Engineer: The target is a uracil-DNA glycosylase-like domain-containing protein from Pseudomonadota.

Target sequence: MTLDELSVAIRSCRRCEHKLAEYGVEPRPIFWGAAEYPVVVIGQAPGITEYRENAPFQGAAGKSLRALFESCGLADFDRKVYQTSVAKCFPGRQANSSTDRRPSASEVKNCAPFLVSQLALLKPRLIVILGSLAWESFASIREREEPGYCMAQFQKKIPKTLRVSDLVGRRFQWKDAIVLPMIHPAGSANGARAKHPKLDLMSKRLLQEELEKI

Starting binder: MAELTVLSKGDRTYRVEIEDPDEEFKDDRGNDWLFFEVELYDPSKPKRPARDLEIFVKVTESTTKEEIERLILEKAAKFLERYFRGAKVEIKE

Backbone model:
């Protein structure tokens, strides 16, 4: 399967249709990029702006991610970085909420085979993972490939118990790629960054260092 | 005060002011780091920075202030070389 064929399959996916309908949202998978630059960003899910525009890197979250990479020395972020997420469809919002809904476990499960296939075809040298849901998914996939991984790396059997201090500011490996868990630069994660300012800085330094190697 | 000149068609010069570090921290291997938010100014528009850079400098007890400043300028120059697609950048103090 080629990356283009995978992309068509993802964009045609309606697996979460019934759950999304509860929130008035249509299945509209969002991801972007080409295989020509070896950097992938994995987030939690698209936001409402990405959904409305049917495009990644929109809205405030997209701007903050772009600014992060540019401040760490990467020119041409929009052209170079492949963006995907553990749930590729905008999950909607709770009634009377201005914040996006967290994708359900079943939505992440339905979407996970696409993420595995994307990484297998892209073969990145650097993977940046943003947010707790994406970190949990990374750890679960690695544990499935290498039983005992989570105990060896984190002294924990269940990936969902991973804390920011277990992950952020450290390098991990996925096949030949360096994996950098980071706190999302968007305003919705301001509280997490304020709680862990040194870990946030450590992760930015690692991002800059790994980008310089490419 | 230092200046970084991007050598291209219609050269561009940026002014750089290096101040005290904004943060310091130790990484997971025990190395000490200084963190700087570095602003590059276009001299024709001196009240607004043209760019904001996040610069990390690895230090030891023997690292001098002069060495730190040189590393900051080198990292800023490299950013500009990448931003302007491999243009050569000169540093002038």
């Amino acid at each position: 399967m080629t990356l283009d064929e995978l992309s068509v399959a993802i964009r045609s996916c309606r697996r979460c249709e019934h759950k999304l309908a509860e929130y008035g949202v249509e299945p509209r998978p969002i991801f972007w990029g080409a295989a020509e630059y070896p950097v992938v960003v994995i987030g939690q899910a698209p936001g409402i702006t990405e959904y409305r525009e049917n495009a990644p890197f929109q809205g405030a979250a997209g701007k903050s991610l772009r600014a992060l990479f540019e401040s760490c020395g990467l020119a041409d972020f929009d052209r170079k970085v492949y963006q995907t997420s553990v749930a590729k469809c905008f999950p909607g919002r709770q009634a009377n909420s201005s914040t996006d809904r967290r994708p359900s476990a079943s939505e992440v499960k339905n979407c996970a085979p696409f993420l595995v296939s994307q990484l297998a075809l892209l073969k990145p040298r650097l993977i940046v993972i943003l947010g707790s849901l994406a970190w949990e998914s990374f750890a679960s996939i690695r544990e499935r490939e290498e039983p005992g991984y989570c105990m060896a790396q984190f002294q924990k059997k269940i990936p969902k118990t991973l804390r920011v201090s277990d992950l952020v500011g450290r390098r991990f490996q996925w096949k030949d790629a360096i994996v950098l868990p980071m706190i999302h630069p968007a305003g919705s994660a301001n509280g997490a960054r304020a709680k862990h300012p040194k870990l946030d800085l450590m992760s930015k330094r690692l991002l800059q260092e790994e980008l310089e190697k490419i | 005060m230092a200046e970084l000149t991007v050598l291209s068609k219609g050269d561009r010069t940026y002014r750089v002011e290096i101040e005290d570090p904004d943060e310091e921290f130790k990484d997971d291997r025990g190395n000490d780091w200084l963190f700087f938010e570095v602003e590059l100014y276009d001299p024709s528009k001196p009240k607004r920075p043209a760019r904001d850079l996040e610069i990390f400098v690895k230090v030891t007890e023997s690292t001098t202030k002069e060495e730190i400043e040189r590393l900051i300028l080198e990292k800023a120059a490299k950013f500009l070389e990448r931003y302007f697609r491999g243009a050569k950048v000169e540093i002038k103090e």

Analyst: Every structure and binding change here is a computational prediction, not an observation.

Engineer: What does E54A/F56W do? On binder strand 5, Glu54 hydrogen-bonds to target Ser71 and Gln208 and forms a salt bridge with Lys204, while Phe56 rests against Leu201, Lys204 and Arg205.

Analyst: It gives a far poorer predicted binder, with no reliable placement on the target. Lost polar contacts or an oversized ring could be responsible. The starting design stays.

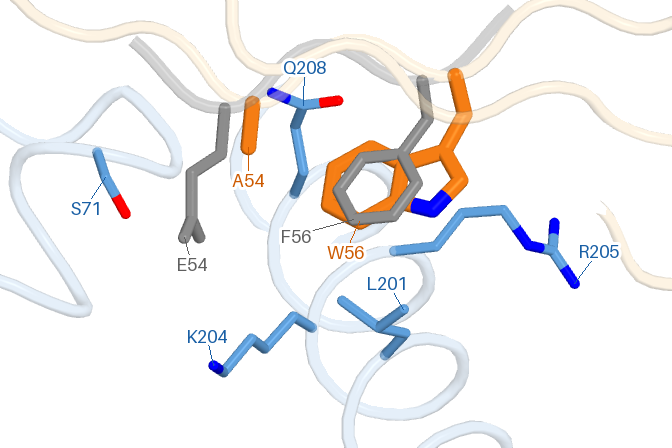
E54A/F56W near target Ser71, Leu201 and Lys204, with old side chains gray, new ones orange and target residues blue. These views use one predicted model apiece and draw its polar contacts as dashes; a bond that most other predictions lack is treated as absent in the text.

Engineer: And F35Y/Y83L? Phe35 on strand 4 contacts target Leu201, and Tyr83 on helix 1 grazes Ala75.

Analyst: The pair outperforms the start in silico and becomes the best design so far. Both new residues keep the old contacts, which leaves the gain unexplained.

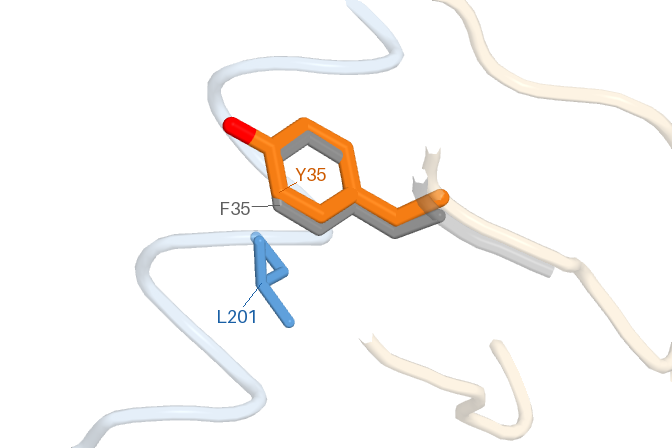
F35Y beside target Leu201.

Engineer: What about F25I/F79M? Phe25 on strand 3 lies against target Lys198, Leu201 and Met202, and Phe79 on helix 1 against Gly73.

Analyst: This is a better predicted binder, so both swaps carry forward. Ile25 keeps the same partners, Met79 reaches target Cys72 and Gln208, and binder Leu83 now meets Gly73. Flexible methionine may fit better, though neither swap is isolated.

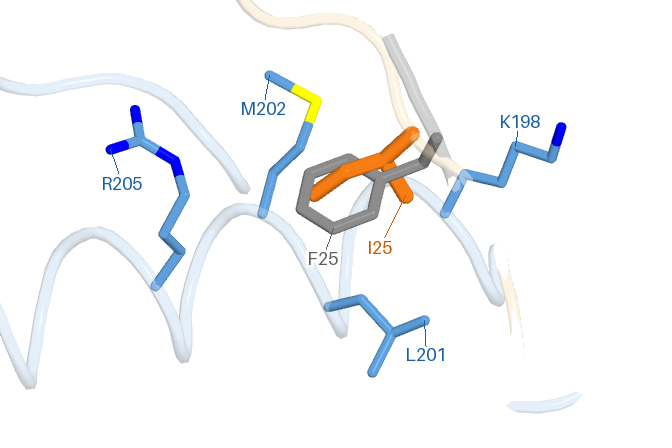
F25I among target Lys198, Leu201 and Met202.

Engineer: How does I25M/F56E fare? Ile25 has those same partners, and Phe56 now contacts target Leu201, Lys204, Arg205 and Gln208.

Analyst: It underperforms badly in silico, has no dependable pose and is dropped. Despite the positive charges nearby, glutamate probably cannot replace a ring covering leucine and the hydrocarbon stems of lysine and arginine.

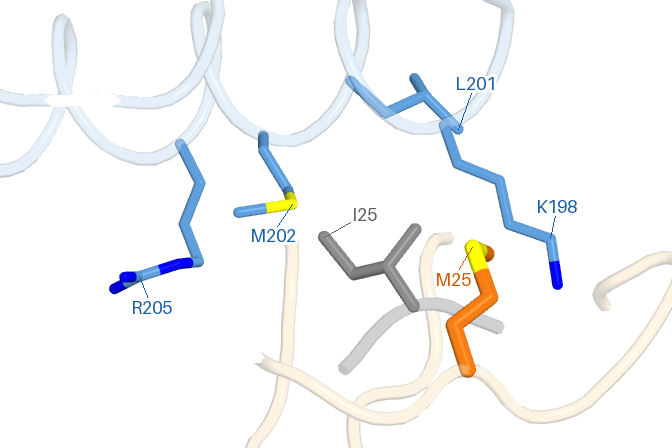
I25M laid onto the earlier pose, near target Lys198, Leu201 and Met202.

Engineer: The next round is I25W/E54W, changing Ile25 against the target helix and Glu54, partner of target Ser71, Lys204 and Gln208.

Analyst: That is a much poorer predicted binder, and neither swap stays. Trp25 keeps its neighbours and Trp54 adds target Leu68 and Cys72, but the Lys204 salt bridge goes and binder Glu23 leaves Leu201. The bulky rings may disturb how the sheet sits.

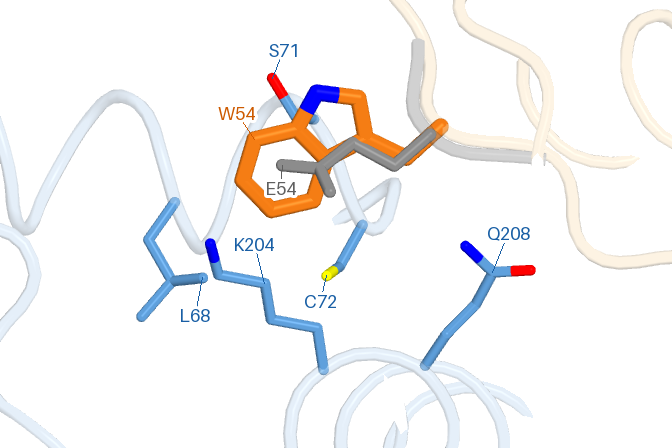
E54W with target Leu68, Ser71, Cys72 and Lys204.

Engineer: And Y35L/F56E? Both original rings touch target Leu201, with Phe56 extending to Lys204, Arg205 and Gln208.

Analyst: It underperforms the best design so far by a wide margin in silico and cannot be placed with confidence. Both variants carrying Glu56 behave this way, casting suspicion on that swap, though Leu35 may contribute.

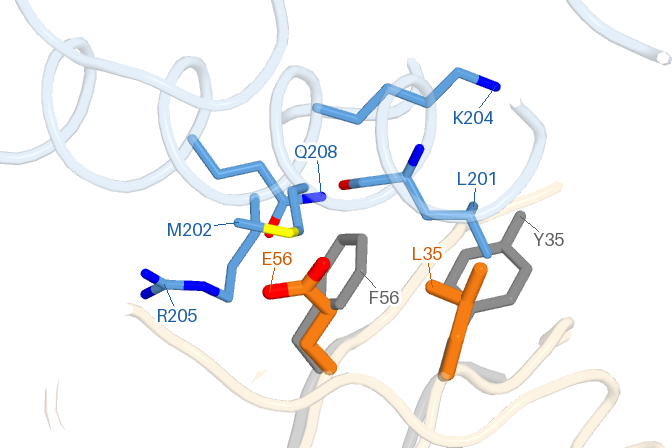
Y35L/F56E overlaid on the earlier pose, near target Leu201, Lys204 and Arg205.

Engineer: What comes of I25Y/L53F? Ile25 contacts target Lys198, Leu201 and Met202, while Leu53 on strand 5 only brushes Ser71.

Analyst: A far poorer predicted binder, which is set aside. Phe53 settles against target Ser71, but Tyr25 and binder Glu23 lose Leu201, and binder Leu83 loses Gly73. Tyrosine may fit badly beside the nonpolar Leu201.

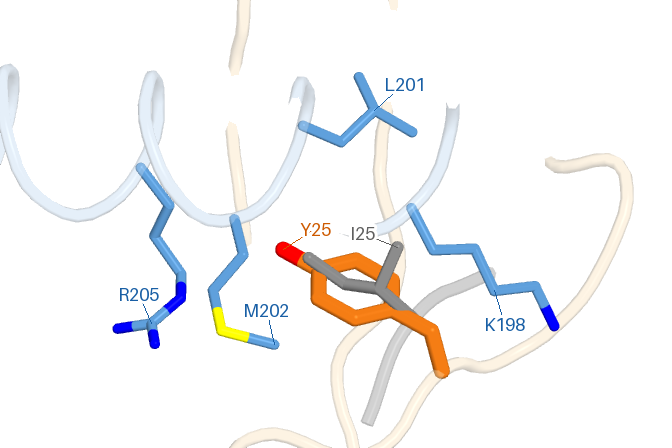
I25Y beside target Lys198, Leu201 and Met202.

Engineer: What about M79A alone? Met79 reaches from helix 1 to target Cys72 and Gln208.

Analyst: It underperforms in silico, so methionine stays. Ala79 makes no lasting contact, presumably because it is too short to span the gap.

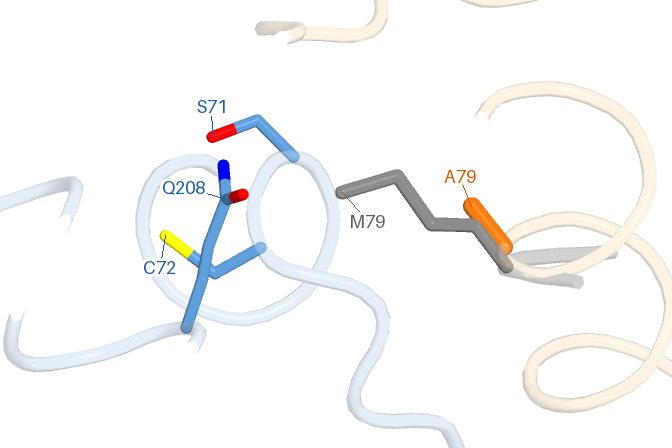
M79A near target Ser71, Cys72 and Gln208.

Engineer: And K26Q, where Lys26 on strand 3 just skims target Met202?

Analyst: Predicted binding is about the same, and the swap is not kept. Gln26 also skims Met202, while binder Met79 shifts from target Gln208 to Gly73. The charge at this marginal position seems to matter little.

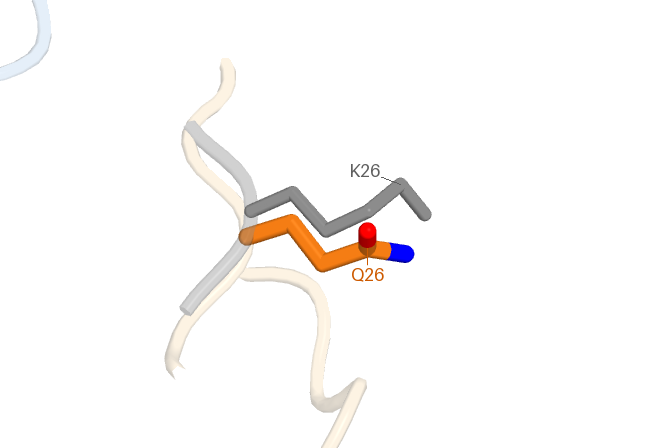
K26Q, with no target residue close enough to draw.

Engineer: What happens with W33G? Trp33 on strand 4 lies against target Arg205.

Analyst: It underperforms severely in silico, with no trustworthy pose, so Trp33 remains. Glycine removes a broad surface for arginine to rest on and may also loosen the strand.

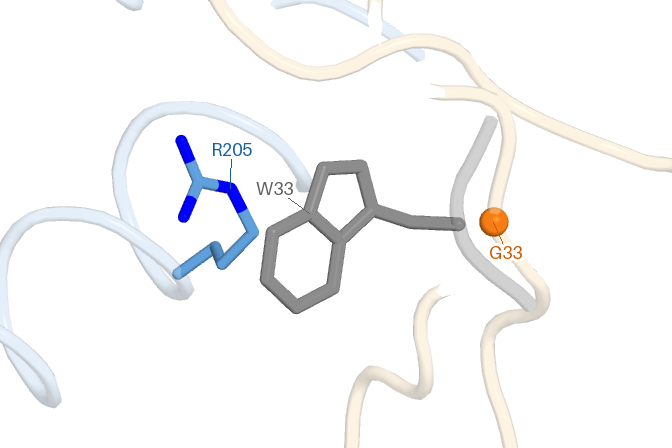
W33G laid onto the earlier pose, beside target Arg205.

Engineer: How about F56R, replacing the ring against target Leu201, Lys204, Arg205 and Gln208?

Analyst: The result is a far poorer predicted binder whose placement is uncertain, and it is discarded. Arginine likely sacrifices nonpolar packing while bringing positive charge up against Lys204 and Arg205.

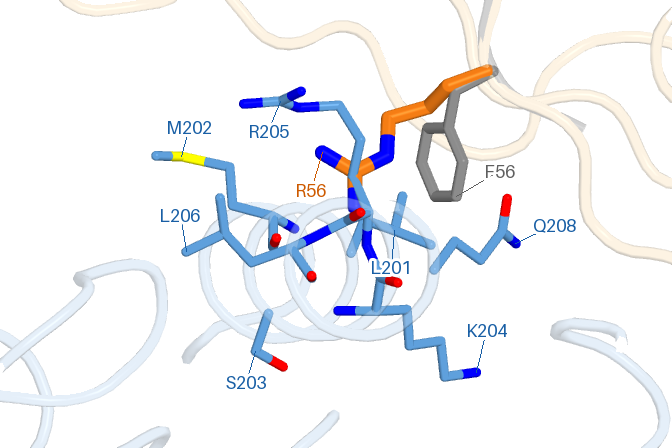
F56R overlaid on the earlier pose, among target Leu201, Lys204, Arg205 and Gln208.

Engineer: And D52Y/F56Y? Asp52 on strand 5 grazes target Ser71, and Phe56 occupies that same site on the target helix.

Analyst: This pair also underperforms heavily in silico and is dropped. Tyr52 still only grazes Ser71. Tyr56 keeps target Lys204 and Arg205 but trades packing against Leu201 and Gln208 for a hydrogen bond to Leu201's backbone. Even an added hydroxyl may be unwelcome, although D52Y could share the blame.

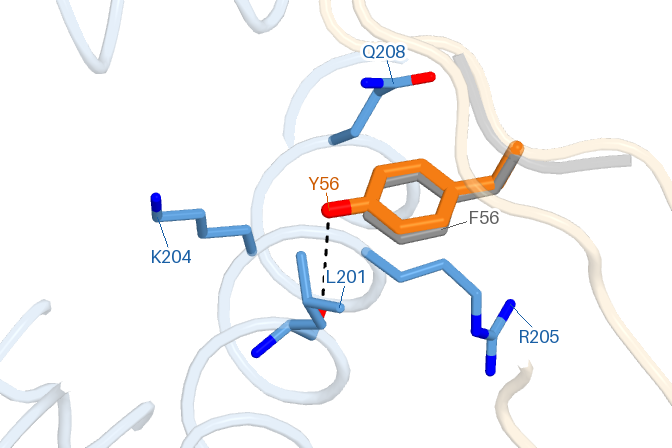
F56Y with target Leu201, Lys204, Arg205 and Gln208.

Engineer: What does R82Y do? Arg82 on helix 1 leans against target Glu212.

Analyst: It makes a poorer predicted binder, so Arg82 stays. Tyr82 only brushes target Gly73 and Ala75, and binder Glu54 loses its packing against Ser71. A long, positive side chain probably suits the acidic Glu212 better.

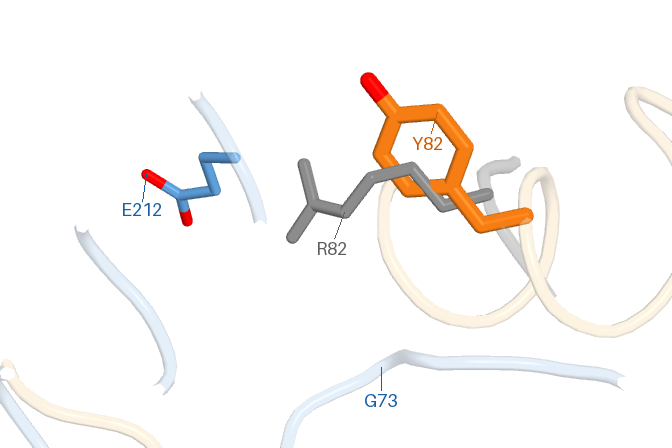
R82Y near target Gly73 and Glu212.

Engineer: Next is I25N/K26W on strand 3. Ile25 covers target Lys198, Leu201 and Met202, and Lys26 scarcely reaches Met202.

Analyst: It underperforms in silico and is not adopted. Asn25 only skims target Leu201, Trp26 finds no stable partner, and binder Glu23 loses Leu201. Small, polar asparagine seems a poor match for this greasy patch.

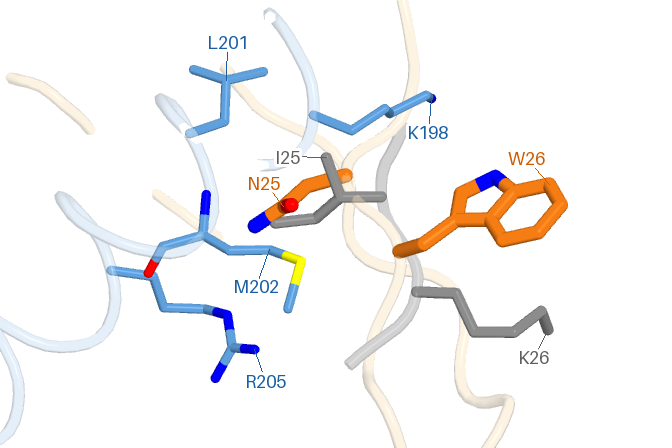
I25N/K26W near target Lys198, Leu201 and Met202.

Engineer: And I25M/W33Y, with Ile25 on that patch and Trp33 against target Arg205?

Analyst: It is a poorer predicted binder than the best design so far, which stands. Met25 exchanges target Lys198 for Arg205, and Tyr33 both touches and hydrogen-bonds to Arg205. The new bond may not repay the smaller ring or the loss of isoleucine's shape.

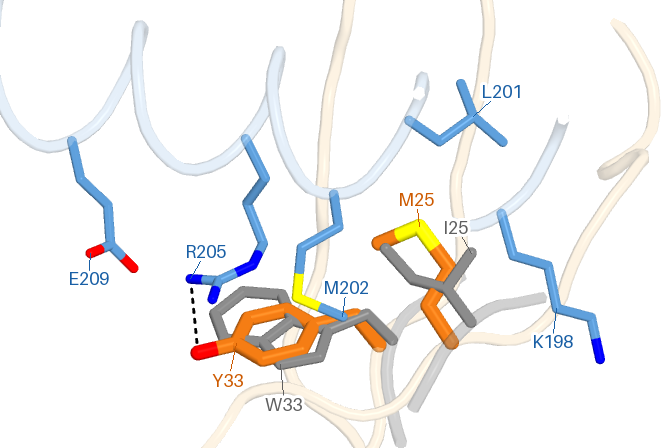
I25M/W33Y with target Lys198, Leu201, Met202 and Arg205.

Engineer: What about E54P? Glu54 still has its hydrogen bonds to target Ser71 and Gln208 and its salt bridge to Lys204.

Analyst: It outperforms the best design so far in silico and is carried forward. Pro54 gives up the salt bridge and the Ser71 hydrogen bonds, yet still rests against Ser71 and keeps its backbone bond to Gln208. Binder Leu83 gains target Glu70. Proline's compact, rigid ring may hold the backbone in a favorable shape, which alanine and tryptophan would not enforce.

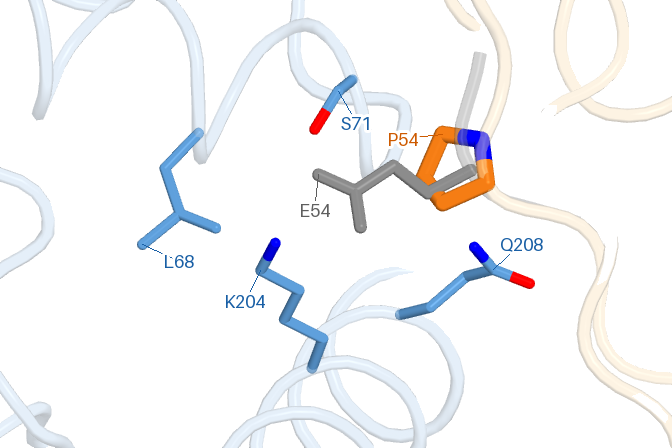
E54P near target Ser71, Lys204 and Gln208.

Engineer: And E69H? Glu69 on helix 1 has no persistent contact with the target.

Analyst: Predicted binding is essentially unchanged, and Glu69 stays. His69 makes no lasting contact either, which probably explains the indifference.

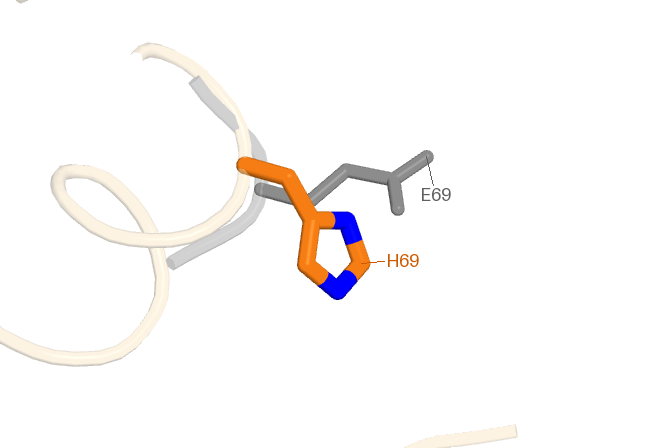
E69H, with no target residue near enough to show.

Engineer: Which design comes out best overall?

Analyst: The one carrying F25I/F35Y/E54P/F79M/Y83L, a far better predicted binder than the start, with a confidently modelled interface.

Its sequence is: MAELTVLSKGDRTYRVEIEDPDEEIKDDRGNDWLYFEVELYDPSKPKRPARDLPIFVKVTESTTKEEIERLILEKAAKMLERLFRGAKVEIKE

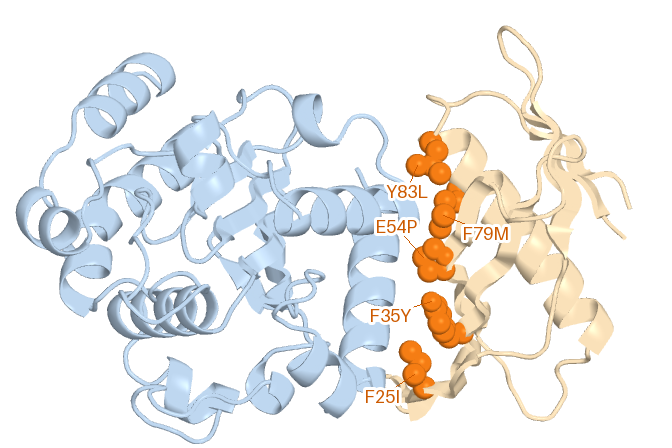
The whole final complex, with the target pale blue, the binder pale orange and side chains that differ from the start as orange spheres.

Engineer: So what does this target want from a binder?

Analyst: The predictions favor a largely nonpolar sheet face against the target helix bearing Lys198, Leu201, Met202, Lys204 and Arg205. That means phenylalanine at binder position 56, tryptophan at 33 against Arg205, and isoleucine at 25 and tyrosine at 35 over Leu201, though those last two each arrive with another swap. Binder Asp27 adds a salt bridge to Arg205, but its contribution is untested.

Alongside, they favor rigid proline at 54 against target Ser71, a long methionine at 79 reaching Gln208, arginine at 82 meeting Glu212 and the backbones of Gly73 and Leu211, and leucine at 83 against Glu70 and Gly73.

They disfavor arginine at binder position 56, tyrosine at 82, and cutting back the side chain at 33 or 79. Paired swaps argue less directly against glutamate or larger rings at 56, alanine or tryptophan at 54, and methionine, asparagine, tyrosine or tryptophan at 25. Close fit appears to count for more than added bulk or extra hydrogen bonds.